Side-chain choices in a nanobody against a Rhizobium FluMu domain protein

The target is a Mu-like prophage FluMu N-terminal domain-containing protein from Rhizobium, and the sequence used here may be a single domain of it. Its site spans strands and helices, with hydrophobic side chains lying among charged ones of both signs.

Target sequence: MAKAPTSSTEKTRRVPKIVVSAPGGPRRRAGYGFGPAETSFTEEQLGEAGETLIEAWRADPLLKVDVRIDEESEQETGNNDSQ

Starting nanobody (VHH) sequence: QVQLQESGGGLVQPGGSLRLSCAASGFGSSFYYLSWVRQAPEKGLEWVSTIDGLSDTTYYKDSVKGRFTVSRDNAKNTLYLQMNSLKPEDAAQYYCARSPELTLSDDDDGYDLRGQGTQVTVSS

Residues are numbered sequentially along each chain, not by an antibody scheme. Every structure and outcome here reflects a prediction model's view of the interface, and none is a laboratory measurement.

In the starting design, the binder's CDR1 loop hydrogen-bonds to target E43 and E51 and rests against the target's P16 to I18 strand. In CDR2, binder L54 lies by target I18, R58 and V65 to V67, while CDR3 reaches target P16 and R14. Each trial edits the binder in the best design so far and is compared with that design.

Trial 1 makes the edit F31N in CDR1, which is predicted to impair binding. The phenylalanine lies against target P16, K17, I18, T42, E43 and I54, bridging strand and helix. With asparagine, the model cannot place the binder reliably. A small polar amide is probably a poor substitute for a ring in these partly hydrophobic surroundings, and F31 stays.

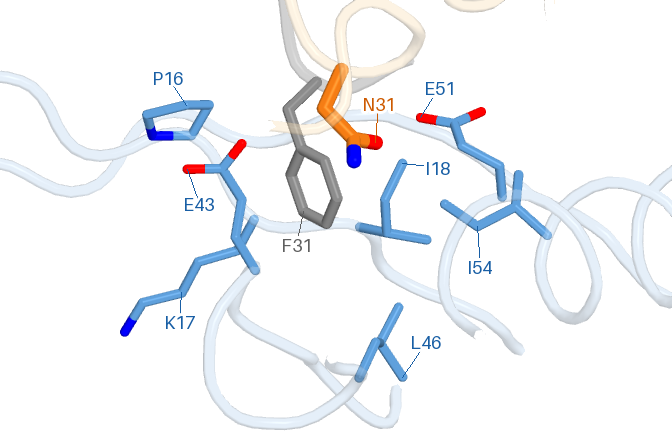
F31N laid onto the earlier pose, with the old side chain gray, the new one orange and target residues, including P16, I18 and E43, blue. These views use one predicted model apiece and draw its polar contacts as dashes; the description keeps to bonds found in a majority of the models.

Trial 2 combines F31L and Y32F in CDR1, and the pair is inferior by the score. Binder Y32 touches target P16 and E43 and hydrogen-bonds to the latter. The edits remove both its hydroxyl and the ring at position 31, and no dependable pose results. This trial alone cannot divide the blame, and neither edit is kept.

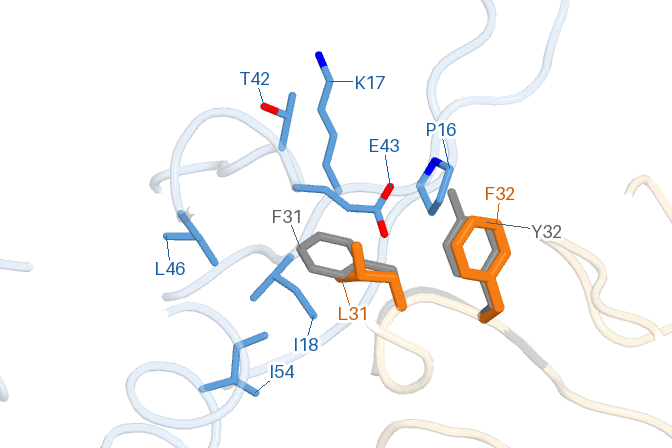
F31L and Y32F laid onto the earlier pose, near target P16, I18 and E43.

In trial 3, the CDR3 edit E101W is expected to reduce affinity. The glutamate lies along target R14 and forms a salt bridge with it. Tryptophan can in principle stack on an arginine, but this variant's placement is too uncertain to show that. Loss of the charge pair is the likely cost, and the binder keeps E101.

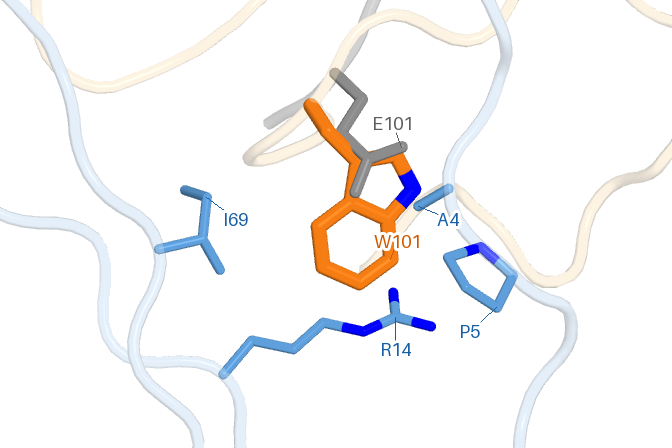
E101W with target A4, P5, R14 and I69.

Trial 4 tries F31A, which is inferior by the score. Alanine is nonpolar, but its methyl group can hardly span the gap from target P16 and I18 to E43 and I54 as the ring does. The model settles on no trustworthy arrangement, which suggests that this position needs bulk. The edit is dropped.

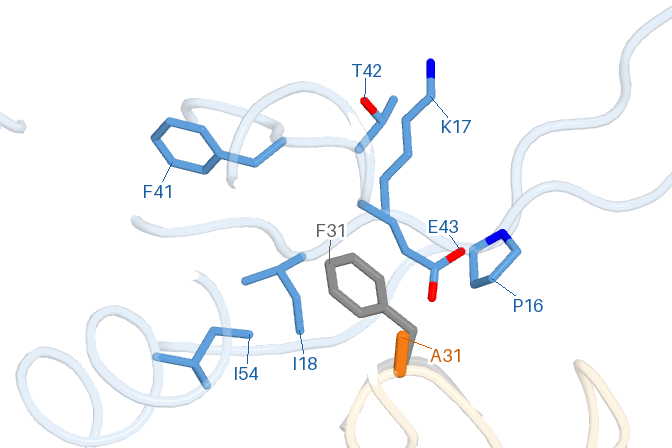
F31A laid onto the earlier pose, near target P16, I18, F41 and I54.

With F31I, trial 5 is predicted to impair binding. Isoleucine offers more hydrophobic bulk than alanine, yet the ring's contacts again give way to an uncertain pose. A side chain that branches next to the backbone may be unable to imitate a long, flat one. The starting design stands.

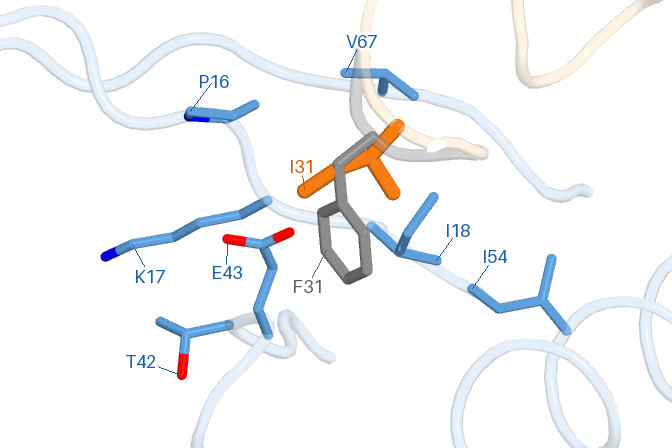
F31I laid onto the earlier pose, near target P16, I18, I54 and V67.

Trial 6 introduces F31P and is expected to reduce affinity. Proline gives up the ring's reach across the target strand and helix, removes a backbone NH and restricts the loop's shape. Any of these could matter, and there is no reliable complex to tell them apart. The edit is set aside.

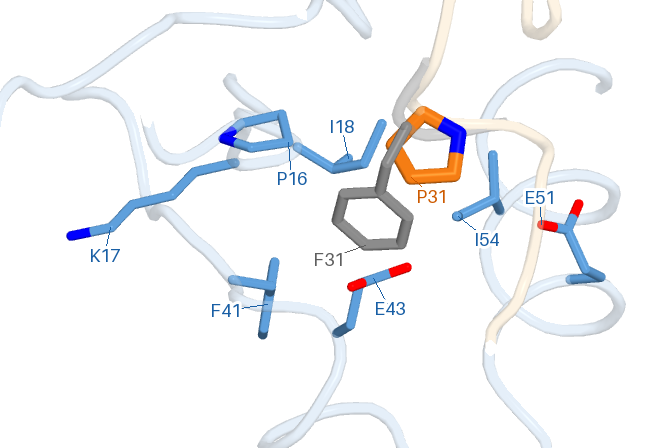
F31P laid onto the earlier pose, near target P16, I18, E43 and E51.

Trial 7 makes Y32F alone, and the variant is about level by the score. The ring still touches target P16 but loses its packing and hydrogen bond with target E43. The hydroxyl therefore seems dispensable, although the binder also adopts a different pose, which blurs the comparison. Y32 is retained.

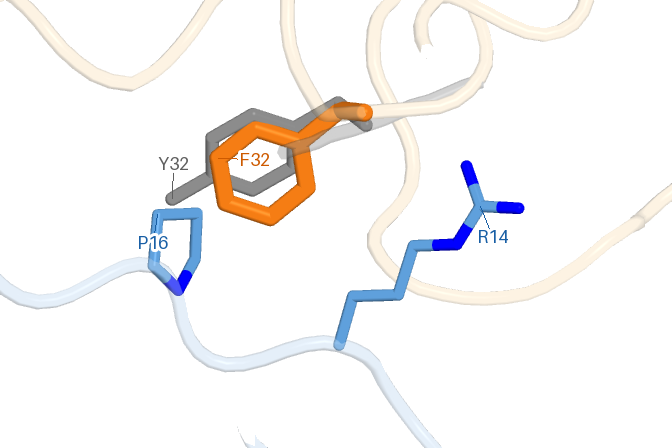
Y32F near target R14 and P16, with the old binder laid onto the new pose.

Trial 8 makes F31L alone, which is predicted to impair binding. Even with a sizeable hydrophobic replacement for the ring, the model loses its confidence in where the binder sits. Together with trial 7, this points to F31L as the likelier cause of the result in trial 2. F31 remains.

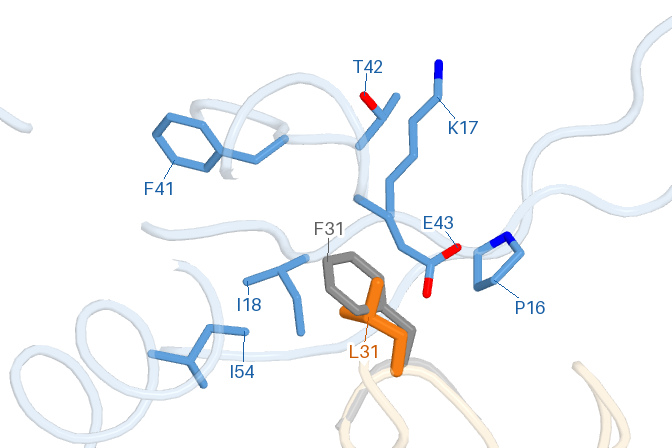
F31L laid onto the earlier pose, near target P16, I18, F41 and E43.

In trial 9, F27R in CDR1 is expected to enhance affinity. The phenylalanine only grazes target E43, whereas arginine lies against it and forms a salt bridge. A long, positive side chain plausibly suits this acidic edge better than a ring with little to cover. F27R is carried forward into the best design so far.

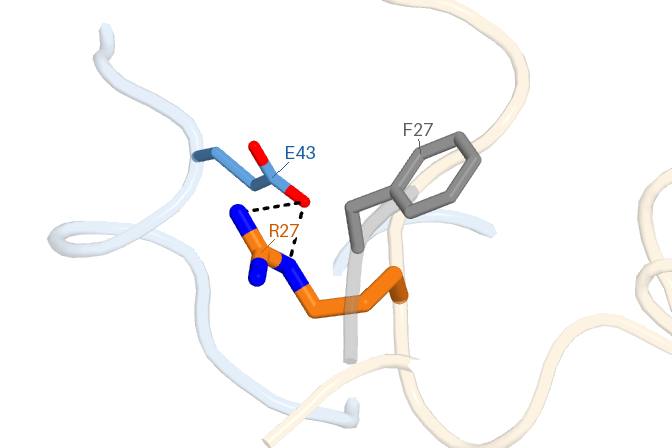
F27R with target E43.

Trial 10 adds G28I next door and is inferior by the score. In this background the glycine only brushes target E43 and E51, and isoleucine manages just a light touch on E51. Meanwhile binder R27 loses its packing on target E43, and binder F31 its packing on target I54. Here the added bulk seems to disturb its neighbours for little return, so it is not adopted.

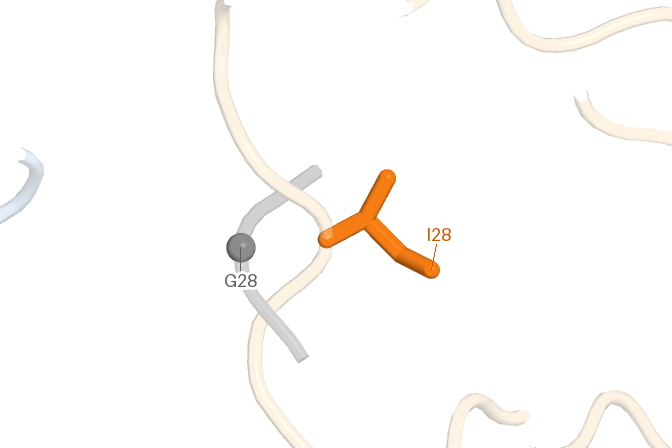
G28I, with the old binder laid onto the new pose.

Trial 11, S30L in CDR1, is predicted to impair binding severely. The serine hydrogen-bonds to target E51 through both backbone and side chain, and it rests on target I54. Leucine has no hydroxyl and needs more room, and the variant has no credible pose. Both the lost bond and crowding may contribute. S30 stays.

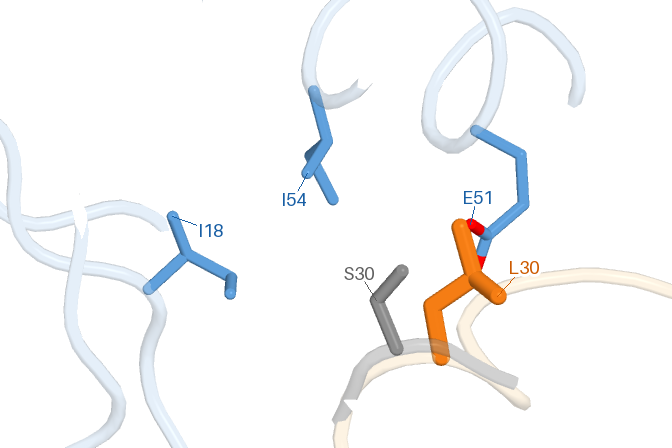
S30L laid onto the earlier pose, near target I18, E51 and I54.

Trial 12 makes S55R in CDR2, and the result is superior by the score. The serine scarcely reaches target R58, while arginine forms a salt bridge with target D66. As at binder position 27, a marginal contact becomes a charge pair, which probably explains the gain. The best design so far now carries F27R and S55R.

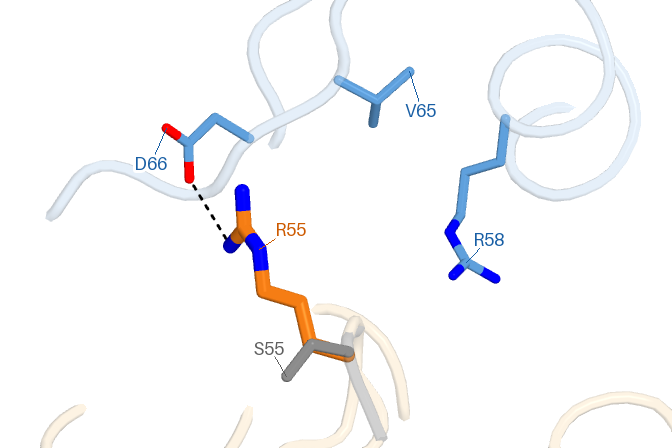
S55R with target R58, V65 and D66.

In trial 13, the adjacent edit L54R is expected to reduce affinity sharply. The leucine nestles among target I18, R58, V65, D66 and V67, and its backbone hydrogen-bonds to R58. With arginine the model finds no convincing fit. A positive charge is presumably unwelcome in a largely hydrophobic patch beside target R58, even though one suits the next binder position. L54 is kept.

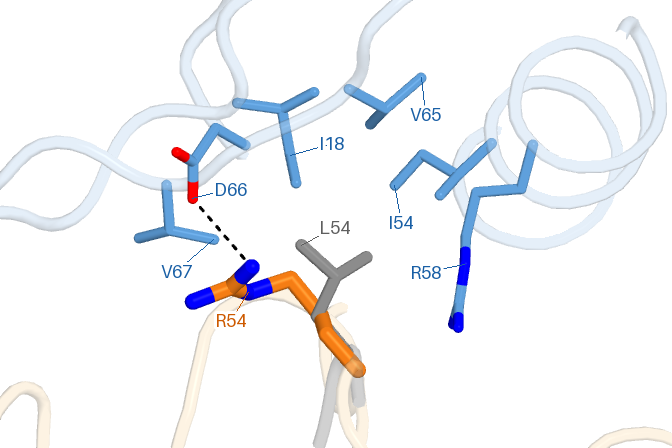
L54R with target I18, I54, R58, V65, D66 and V67.

Trial 14 makes R27T, which is expected to leave affinity about unchanged. In the best design so far, binder R27 has shifted from target E43 to lie on G47 and E48, with a hydrogen bond to the G47 backbone. Threonine keeps only the E48 contact. The arginine's particular contacts thus appear inessential, and part of the gain in trial 9 may come from removing phenylalanine. R27 stays.

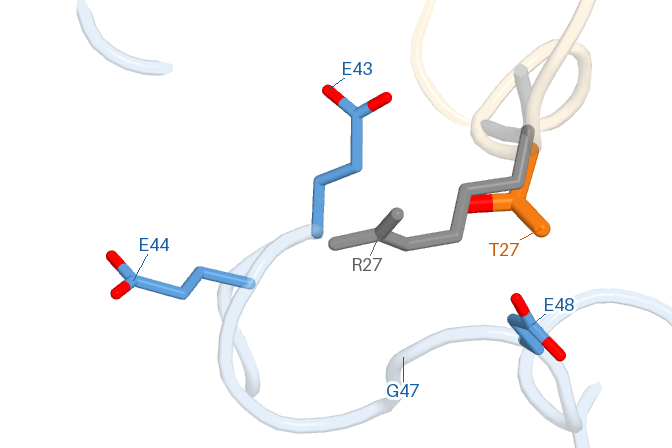
R27T with target E43, E44, G47 and E48.

Trial 15 pairs G28I in CDR1 with P100V in CDR3, and together they are predicted to improve binding. The glycine's backbone hydrogen bond to target E51 gives way to one from isoleucine to target E43, and the new side chain lies on target E43, G50 and E51. Valine keeps the proline's contact with target P16 and also reaches target I69. Elsewhere, binder Y32 gains packing on target E43 and framework N74 on target E51, while binder R27 loses its packing on target G47 and binder F31 on target I54.

Both edits are carried forward. G28I alone is unfavourable in trial 10, but that design lacks S55R, and P100V is not tested alone. The gain therefore belongs to the pair, perhaps through broader packing by both loops.

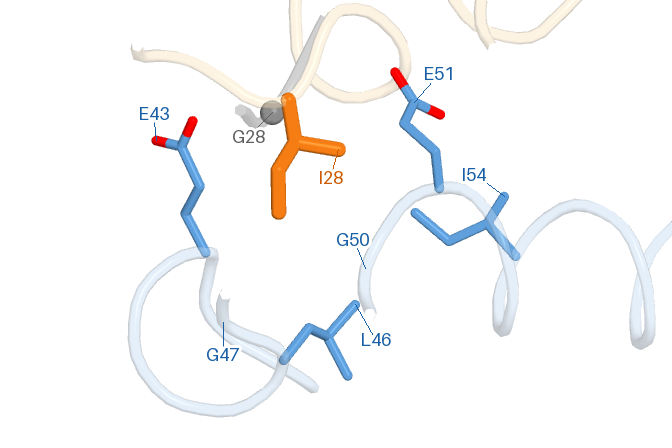
G28I with target E43, L46, G47, G50, E51 and I54.

Trial 16 applies F31L to this new background, where it is inferior by the score. Leucine holds on to target P16, K17, I18 and E43 but misses T42 and L46, which the ring reaches. Binder I28 picks up target L46, while binder L54 loses target I18. The smaller side chain seems to fill the site incompletely, in keeping with the other replacements at this position. F31 is retained.

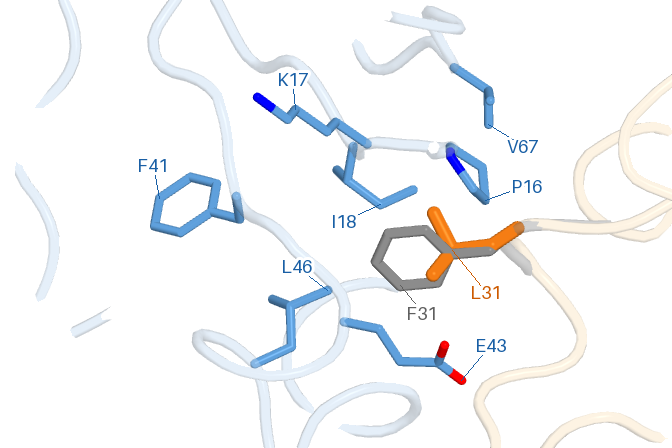
F31L with target residues including P16, I18, E43 and L46.

Trial 17 makes L54I and is predicted to impair binding greatly. Isoleucine keeps the contacts with target I18, R58, V65 and V67, along with the backbone hydrogen bond, and loses only D66. Binder D56 even gains a salt bridge with target R58. These changes do not explain so large a drop, though branching near the backbone may strain the fit. The edit is discarded.

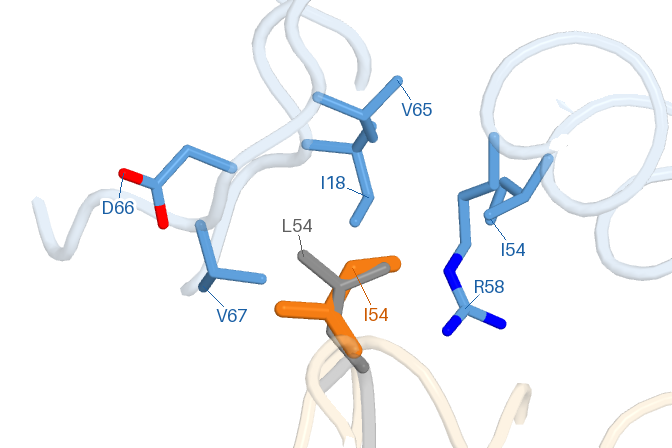
L54I with target I18, I54, R58, V65, D66 and V67.

In trial 18, the CDR1 edit S29K is far inferior by the score. Serine and lysine make the same backbone hydrogen bond to target E51, and no salt bridge appears despite the opposite charges. The contacts leave the loss unexplained; one possibility is that the loop's shape depends on a small residue here. S29 stays.

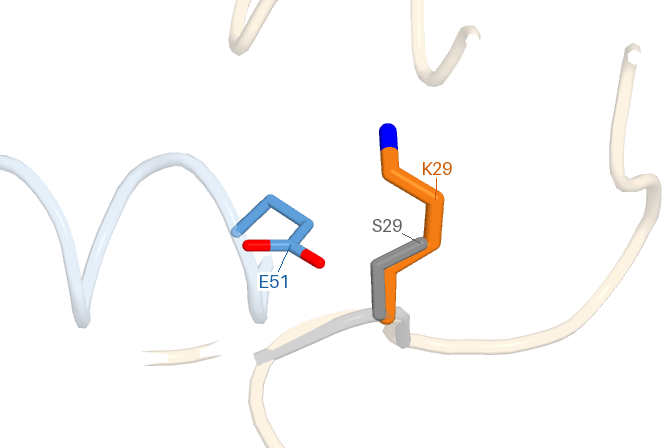
S29K with target E51.

The best design overall is that of trial 15, which differs from the start by F27R, G28I, S55R and P100V. It is far superior to the starting design by the score, and its interface is predicted with confidence.

Final sequence: QVQLQESGGGLVQPGGSLRLSCAASGRISSFYYLSWVRQAPEKGLEWVSTIDGLRDTTYYKDSVKGRFTVSRDNAKNTLYLQMNSLKPEDAAQYYCARSVELTLSDDDDGYDLRGQGTQVTVSS

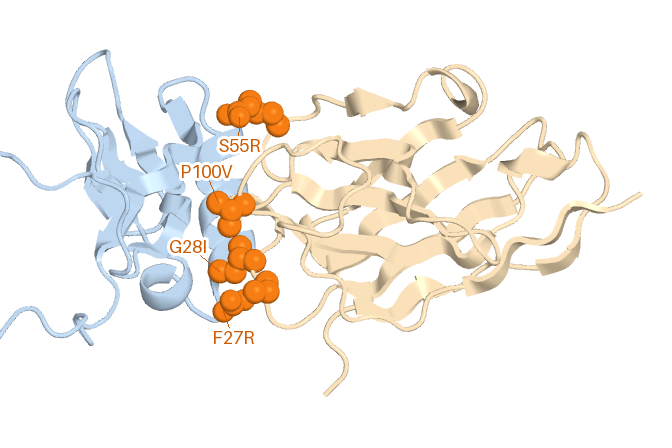
The whole final complex, with the target pale blue, the binder pale orange and the side chains that differ from the start as orange spheres.

Against this target, the predictions favor a binder built around two hydrophobic anchors. One is phenylalanine at position 31, spanning the target's P16 to I18 strand and its E43 and L46. The other is leucine at position 54, against target I18, V65 and V67. They also favor serines at binder positions 29 and 30, hydrogen-bonded to target E51, and matching charges around the anchors, with binder R55 at target D66 and binder E101 at target R14.

Binder I28 and V100 are favored as a pair, packing on the target's helical surface and its P16 and I69, respectively. Other positions are more forgiving. Binder R27 pairs with target E43 in the final model, but threonine does about as well where it is tried, as does phenylalanine in place of binder Y32. The predictions argue against smaller, nonaromatic residues at binder position 31, charge or even a shifted branch at 54, larger side chains such as lysine at 29 or leucine at 30, and trading the acid at 101 for a bulky ring.